The target is a DUF2195 family protein from Zoogloeaceae.

Target sequence: MLGAVFLSTACAAVDGPVMPLPAMDNRLADCVDLVPRSLRVEHGSLWLDADATVIQPIGACGCVSAMAGYHSLVLQGGRQILLHRGEVNLKSGGLKAFDLGAVGADGDARTLRLMCAGPR

Starting nanobody sequence: DVQLVESGGGLVQPGGSLRLSCAASGDISGIVLTGWYRQAPGKQRELVATIDIDGYLNYADSVKGRFTISRDNAKNTVYLQMNSLRPEDTAVYYCNALQPYGPIIFLFYWGQGTLVTVSS

Folding the sequences together gives this model.
Amino acid sequence: MLGAVFLSTACAAVDGPVMPLPAMDNRLADCVDLVPRSLRVEHGSLWLDADATVIQPIGACGCVSAMAGYHSLVLQGGRQILLHRGEVNLKSGGLKAFDLGAVGADGDARTLRLMCAGPR
Amino acid sequence: DVQLVESGGGLVQPGGSLRLSCAASGDISGIVLTGWYRQAPGKQRELVATIDIDGYLNYADSVKGRFTISRDNAKNTVYLQMNSLRPEDTAVYYCNALQPYGPIIFLFYWGQGTLVTVSS
Repeated sequence: MLGAVFLSTACAAVDGPVMPLPAMDNRLADCVDLVPRSLRVEHGSLWLDADATVIQPIGACGCVSAMAGYHSLVLQGGRQILLHRGEVNLKSGGLKAFDLGAVGADGDARTLRLMCAGPR
Repeated sequence: DVQLVESGGGLVQPGGSLRLSCAASGDISGIVLTGWYRQAPGKQRELVATIDIDGYLNYADSVKGRFTISRDNAKNTVYLQMNSLRPEDTAVYYCNALQPYGPIIFLFYWGQGTLVTVSS
């Protein structure tokens, strides 16, 4: 019984956790593929830049236009909280920017949900 | 590596003021966001205020109009001026910084915390 359980934790040279990447909840995956490219902070918001590949027009996924909607969600205390919602033009592919809302500090799990635009 | 050192906490009467300081040292180039968080006993840590690289400010609703975040780039120091203090402001206050590490990886850095007690 050597009690070596703590030896690996004493060498942590990293000063705190890495910010987790947003989970991608792509409800339009049959029409559009999203690949994250970069994260940046701008005006106090976290932004995701992602490459969109249009497999087929999102009308084939039930949307009424080429505008898709997105939600930025954060998991806090076991509850998903909407931080921001926006729209993105998916008529063509390319680099798209998503406003994920205010930067959370504690590595709270984030989700970017992509869906058809429009109110319900 | 980045080091953050908080100072300025203490005991203060309701209605009083304190100024917290967060001095940054080490490899501080590229920090994109610095802020203050607080944690009261038995509560989750909460955002108080942030300042980004462009000088954009964000405040929690509970402190708007009472607290002011500012930055002195010559001293690599971020300040939190806390006025009109209330007993519910009692907490350990932490400084935090966010630094890019590659295109989609960000690192957090945390200070040790400074205790603020507001009591008669």

Nothing here rests on measurement; every structure and every effect on binding is a prediction.

The first candidate combines N58S in CDR2 with Y109I in CDR3 (numbering is sequential along each chain). Neither original residue keeps a steady contact with the target. Once both replacements are introduced, the nanobody is predicted to become neither a tighter nor a weaker binder. The new side chains also stay clear of the target, which probably explains the tolerance, although a few contacts shift elsewhere. The starting sequence remains the working design.

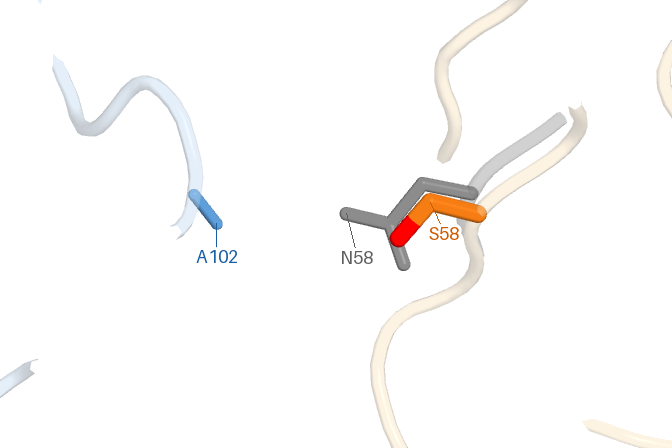
N58S near target Ala102, with the old side chain in gray, the new one in orange and the target in blue. Throughout, dashed lines are the polar contacts of just the one model drawn; a bond that most other predictions lack is treated as absent in the text.

Y109F removes only the hydroxyl from the binder's Tyr109, which has no lasting partner on the target. Carrying this replacement, the modelled complex appears as stable as that of the working design. Phenylalanine finds no partner either, so the hydroxyl seems to contribute little, and the replacement is not kept.

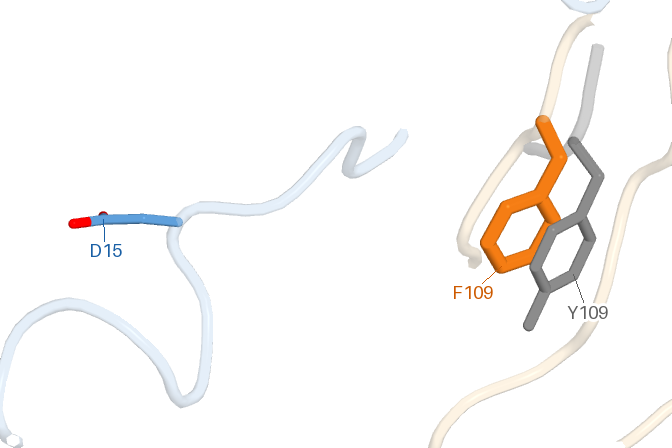
Y109F, shown with target Asp15.

P103G alters a CDR3 proline whose backbone forms a hydrogen bond with the backbone of target Leu39. The predicted effect on binding, judged against the working design, is a reduction. No reliable arrangement of the complex emerges, so the new contacts are unknown. Proline restricts the backbone whereas glycine frees it, and the ring may hold the loop ready to pair with the target's strand. Pro103 stays.

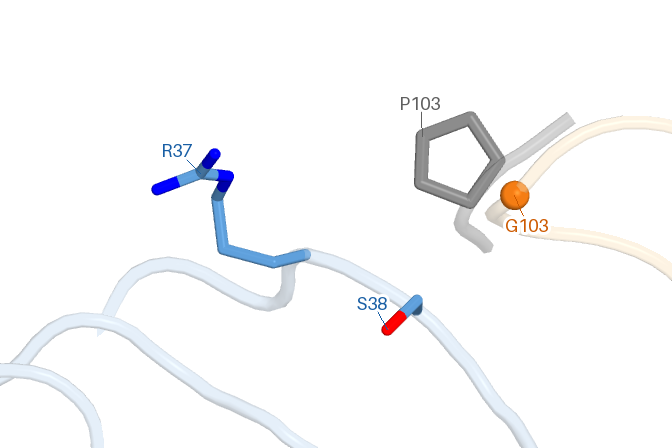
P103G beside target Arg37 and Ser38.

L98V shortens the CDR3 residue Leu98, which rests against target Met19. Judged against the working design, this variant's computed hold on the target is far looser. Its placement is too uncertain for contacts to be read. Valine is still hydrophobic, but it is shorter and branches next to the backbone, so it may fail to fill the space beside the methionine. The leucine is retained.

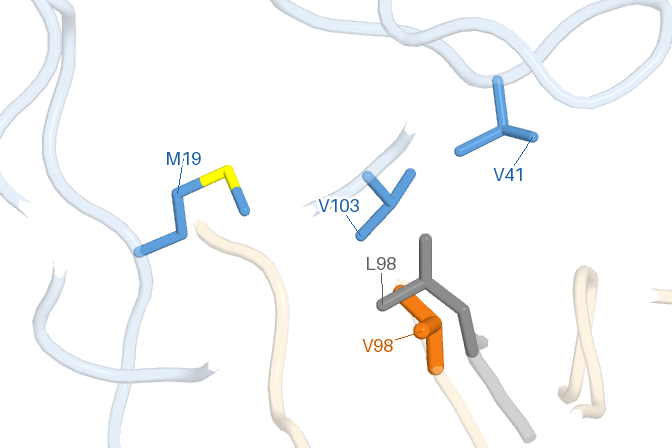
L98V with target Met19, Val41 and Val103.

Y56F and N58M come together in CDR2, where Tyr56 lies against target His43 and Asn58 has no steady partner. The binder with both replacements is expected to bind about as avidly as the working design. Phe56 preserves the contact with the histidine, and Met58 reaches target Gly44 and Ala102. The added contact brings no evident benefit in this pairing, and neither replacement is carried forward.

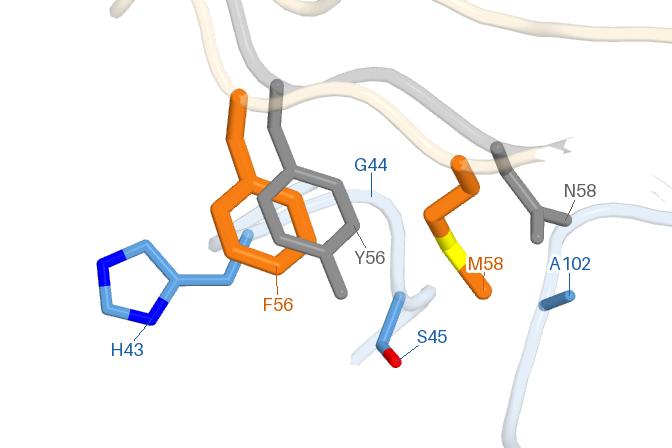
Y56F and N58M with target His43, Gly44, Ser45 and Ala102.

Y109K puts a positive charge in place of the binder's unengaged Tyr109. Once it is introduced, predicted binding becomes neither tighter nor weaker. The lysine does form a salt bridge with target Asp15, but an exposed ion pair may only repay the cost of shedding water and restraining a flexible side chain. The working design is unchanged.

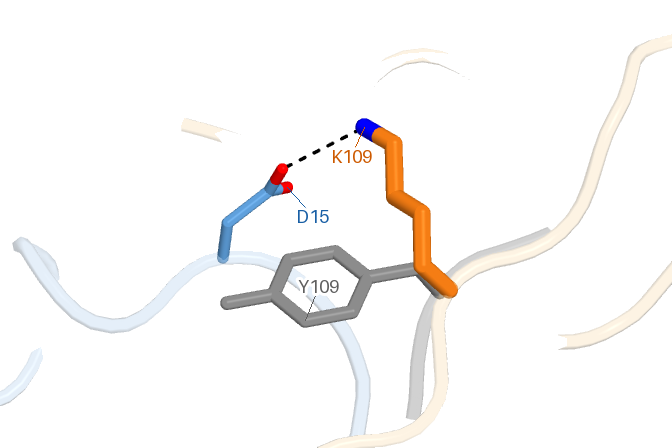
Y109K, shown with target Asp15.

L107K places a lysine two positions earlier in CDR3, where Leu107 touches target Val18. Carrying L107K, the complex appears more stable in the prediction than that of the working design. Lys107 lies along target Val14 and makes a hydrogen bond to the backbone of Asp15, while the binder's Phe108 and Trp110 gain contact with target Asp106. Lysine plausibly suits this strand because it offers both a hydrocarbon stem for packing and a polar tip. L107K joins the working design.

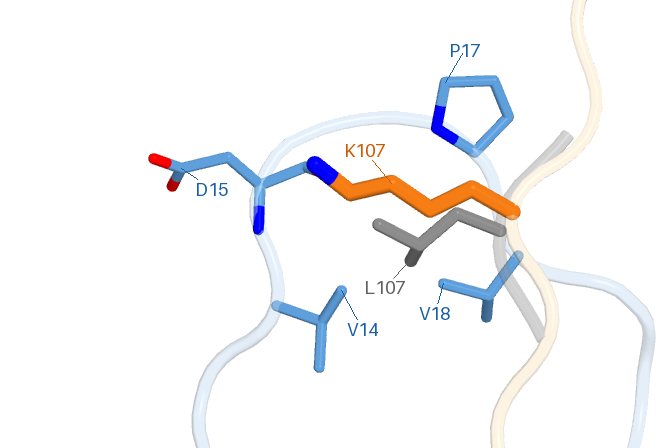
L107K alongside target Val14, Asp15, Pro17 and Val18.

L98Q introduces an amide at the binder's Leu98, which now contacts both Met19 and Val103 of the target. The computed effect on binding is a large reduction from the working design, and the candidate is discarded. No dependable model of the complex is available to explain it. A reasonable inference is that a polar group is poorly accommodated between these nonpolar side chains.

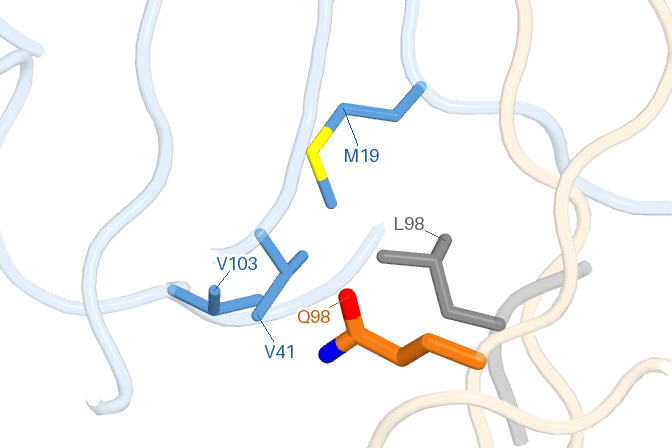
L98Q with target Met19, Val41 and Val103.

F106L and F108W change two CDR3 aromatics at once. Phe106 touches target Met19, Leu39, Arg40 and Val41, while Phe108 touches target Pro17, Val18, Met19 and Asp106. Judged against the working design, the double variant's predicted hold is firmer. Leu106 keeps Met19 and Leu39, Trp108 trades Val18 for target Val103, and the backbone hydrogen bonds to Met19 and Pro17 survive. In the framework, Tyr37 loses contact with target Ala105 and Arg45 loses its salt bridge to Asp106. The larger indole may span the target's surface better, but the two replacements cannot be credited separately. Both are adopted.

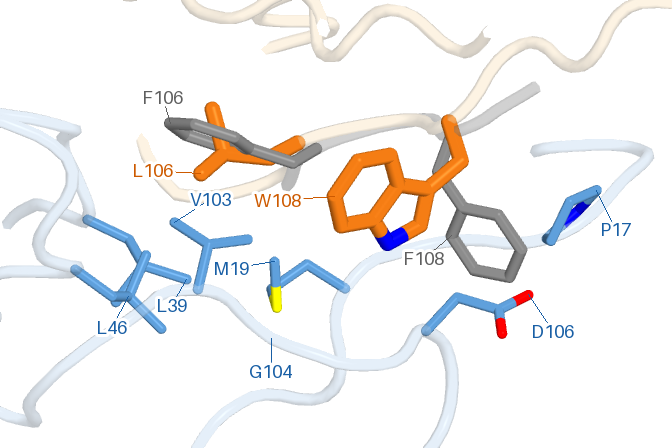
F106L and F108W among target Pro17, Met19, Leu39, Val103 and Asp106.

P100Q replaces a CDR3 proline that makes no persistent contact. According to the prediction, the binder with P100Q should bind more avidly than the working design. Gln100 forms a hydrogen bond to the backbone of target Leu39, and the binder's Pro103 settles against target Ser38, although its Ile104 loses target Arg37. The amide probably helps by adding an anchor to a strand that the loop already holds. P100Q is carried forward.

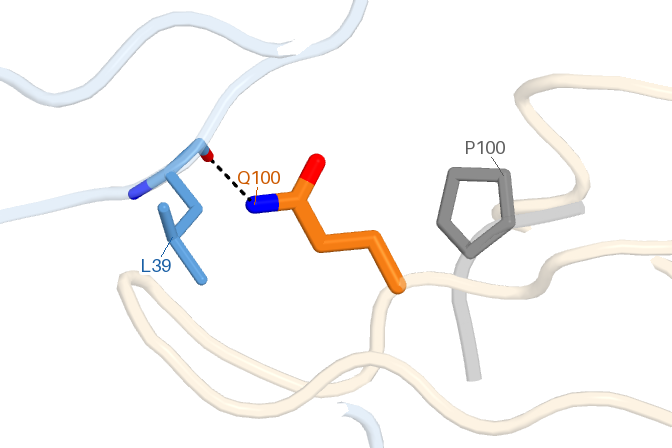
P100Q, shown with target Leu39.

D52Y puts an aromatic ring in place of the CDR2 residue Asp52, which is hydrogen-bonded to the backbone of target His43 and Gly44. With this replacement introduced, the modelled binder is neither tighter nor weaker. Tyr52 lies against target Val41, Gly44 and Val103, and the binder's Asp54 takes up a hydrogen bond to the His43 backbone. These and other new contacts seem to balance the lost ones. Asp52 remains.

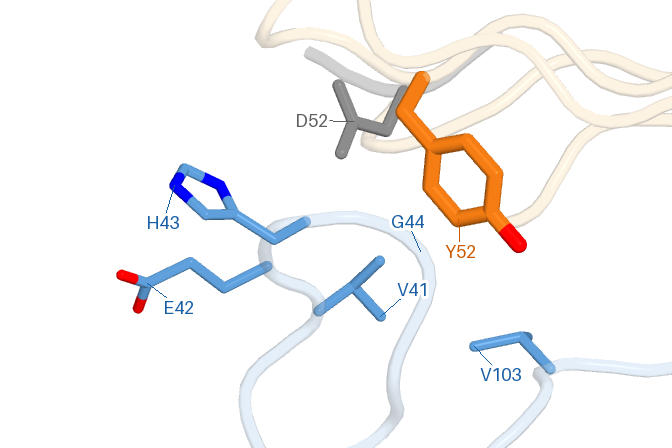
D52Y with target Val41, Glu42, His43, Gly44 and Val103.

V32G removes the CDR1 side chain that sits against target Val41. Carrying V32G, the computed complex appears far less stable than that of the working design. Glycine only grazes Val41, and the binder's Pro103 loses target Ser38 while its Ile104 regains target Arg37. The size of the loss suggests that the meeting of the two valines is an important hydrophobic contact, though a more flexible loop could also contribute. Val32 is kept.

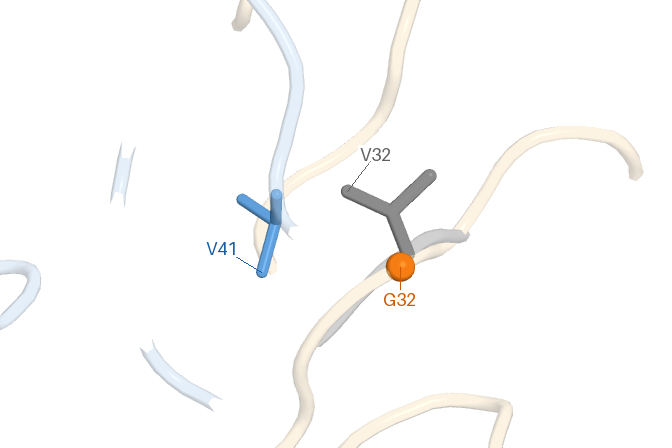
V32G opposite target Val41.

I104L moves the branch point of a CDR3 side chain that touches target Leu21 and Ser38. Its predicted effect on binding, relative to the working design, is an improvement. Leu104 keeps both partners and adds target Pro36 and Arg37, while the binder's Leu33 gains target Val41. Since the two residues are isomers, the gain likely comes from a shape that fits better along the strand. I104L enters the working design.

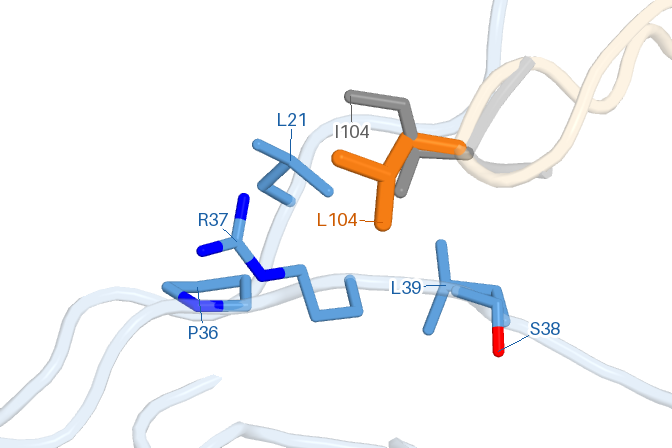
I104L against target Leu21 and Pro36 through Leu39.

I53H and I105E exchange two isoleucines for polar residues. Ile53 in CDR2 has no steady contact, and Ile105 in CDR3 only brushes target Val18. Compared with the working design, this variant is expected to have a firmer hold. His53 forms a hydrogen bond to the backbone of target Val41, whereas Glu105 finds no lasting partner. Among other shifts, the binder's Leu104 reaches target Leu39 and its Trp110 loses a hydrogen bond to target Asp106. The histidine's bond is a possible explanation, but neither replacement is tested alone. Both are kept.

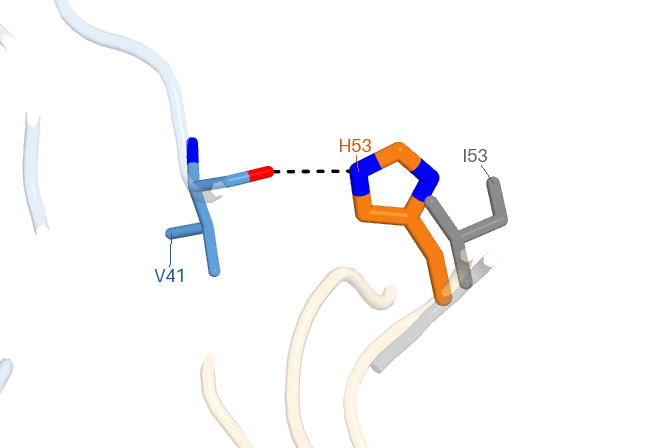
I53H, shown with target Val41.

L104F and W108G enlarge one CDR3 side chain and remove another. Leu104 covers target Leu21 and Pro36 through Leu39, and Trp108 covers target Pro17, Met19 and Val103 through Ala105. The binder with this pair is predicted to bind less avidly than the working design. Phe104 touches the same residues as the leucine, but Gly108 merely skims target Asp15 through Pro17, without the tryptophan's backbone hydrogen bonds to Gly16 and Pro17. The contacts point toward the missing indole, although a cost from phenylalanine cannot be excluded. The pair is set aside.

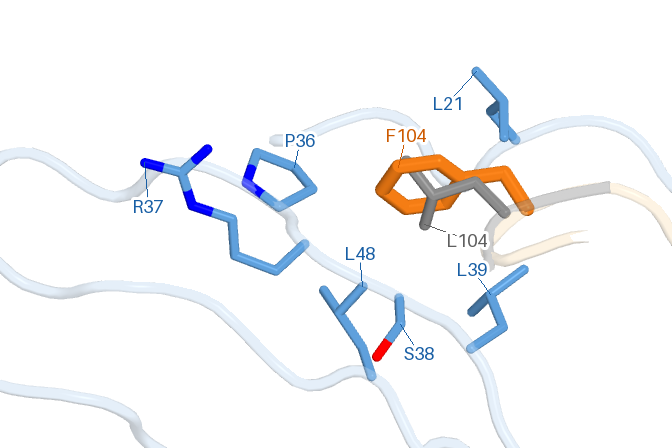
L104F with target Leu21, Pro36 through Leu39, and Leu48.

L106M and W108Y alter the binder's Leu106, which contacts target Met19 and Leu39, and the same broadly engaged Trp108. Once they are introduced, computed binding is neither tighter nor weaker than in the working design. Met106 extends to target Arg40 and Leu46. Tyr108 retains the backbone pairing and makes hydrogen bonds to the backbone of target Val103, Gly104 and Asp106. This looks like an equivalent way to fill the site, with the polar bonds perhaps offset by the cost of displacing water. Leu106 and Trp108 stay.

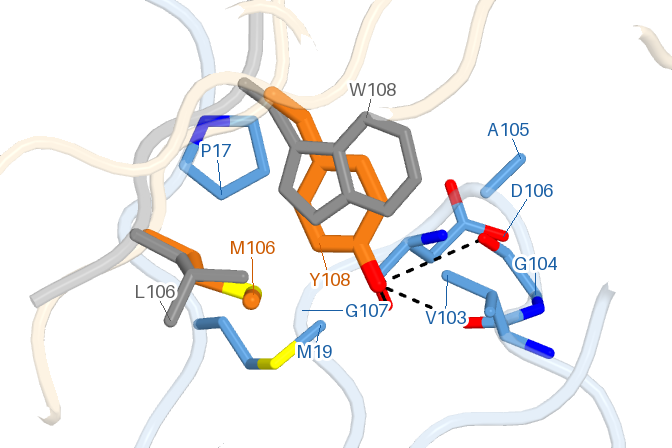
L106M and W108Y with target Pro17, Met19 and Val103 through Gly107.

L98I substitutes an isomer for the binder's Leu98, which lies against target Met19. Carrying L98I, the modelled complex appears less stable than that of the working design. Ile98 touches target Val103 instead of Met19, and the binder's Asp52 loses its bond to target Gly44; contacts gained elsewhere do not compensate. As with valine, branching next to the backbone seems to suit this site poorly. The replacement is dropped.

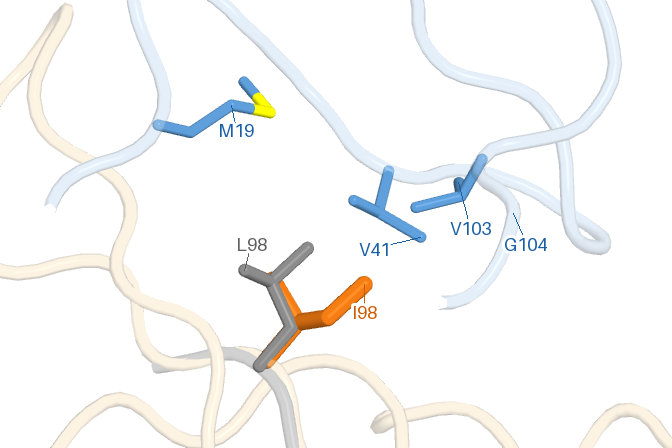
L98I with target Met19, Val41, Val103 and Gly104.

L98K and L106N put polar side chains in place of two binder leucines that both touch target Met19, with Leu106 also meeting target Leu39. The predicted effect on binding, judged against the working design, is a large reduction. The nanobody sits differently on the target: Lys98 engages target His84 and forms a salt bridge with Asp99, while Asn106 touches target Trp47 and makes a hydrogen bond to Asp99. Losing the hydrophobic cover around Met19 probably undermines the original binding mode, and the new contacts seem a poor substitute. Neither replacement is kept.

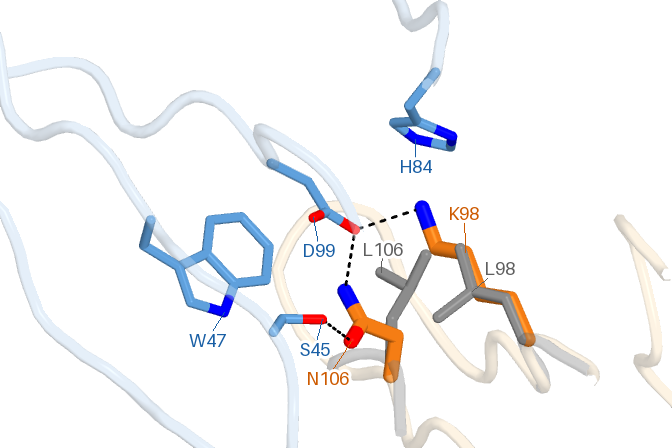
L98K and L106N with target Ser45, Trp47, His84 and Asp99, the previous binder being superimposed on the new pose.

The best design overall carries I53H, P100Q, I104L, I105E, F106L, L107K and F108W. It is predicted to bind far better than the starting nanobody, and its interface is modelled with confidence.

Final sequence: DVQLVESGGGLVQPGGSLRLSCAASGDISGIVLTGWYRQAPGKQRELVATIDHDGYLNYADSVKGRFTISRDNAKNTVYLQMNSLRPEDTAVYYCNALQQYGPLELKWYWGQGTLVTVSS

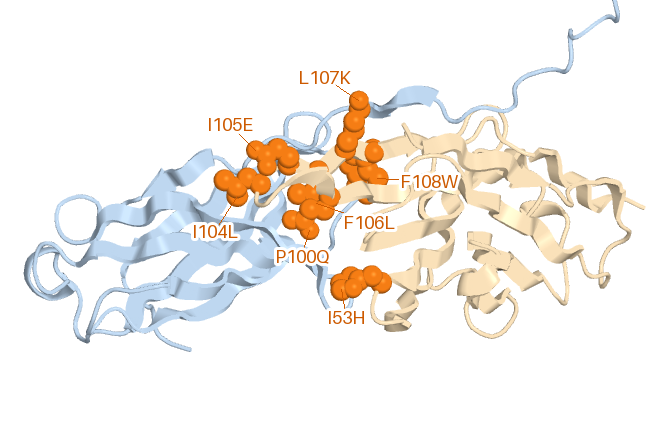
The whole final complex, with the target in pale blue, the binder in pale orange and the side chains that differ from the start as orange spheres.

The predictions favor a binder that surrounds target Met19 with nonpolar side chains. Binder position 98 prefers leucine to every alternative tried. Leucine at 106 with tryptophan at 108 serves well, and methionine with tyrosine does about equally, suggesting that 108 needs a large aromatic to reach from target Pro17 to the loop around Gly104. Elsewhere on the binder, the favored residues are valine at 32 against target Val41, proline at 103 beside target Ser38, and leucine at 104 along target Leu21 and Pro36 through Leu39.

The favored polar residues are those that can reach the target's backbone: Gln100 to target Leu39, His53 (introduced together with Glu105) to target Val41, and Lys107 to target Asp15, with which it forms a salt bridge in the final model. Binder positions 52, 56, 58 and 109 tolerate the replacements tried without gaining from them. The predictions argue against glycine at 32 or 103, and probably at 108, and against polar residues or side chains branched next to the backbone at 98.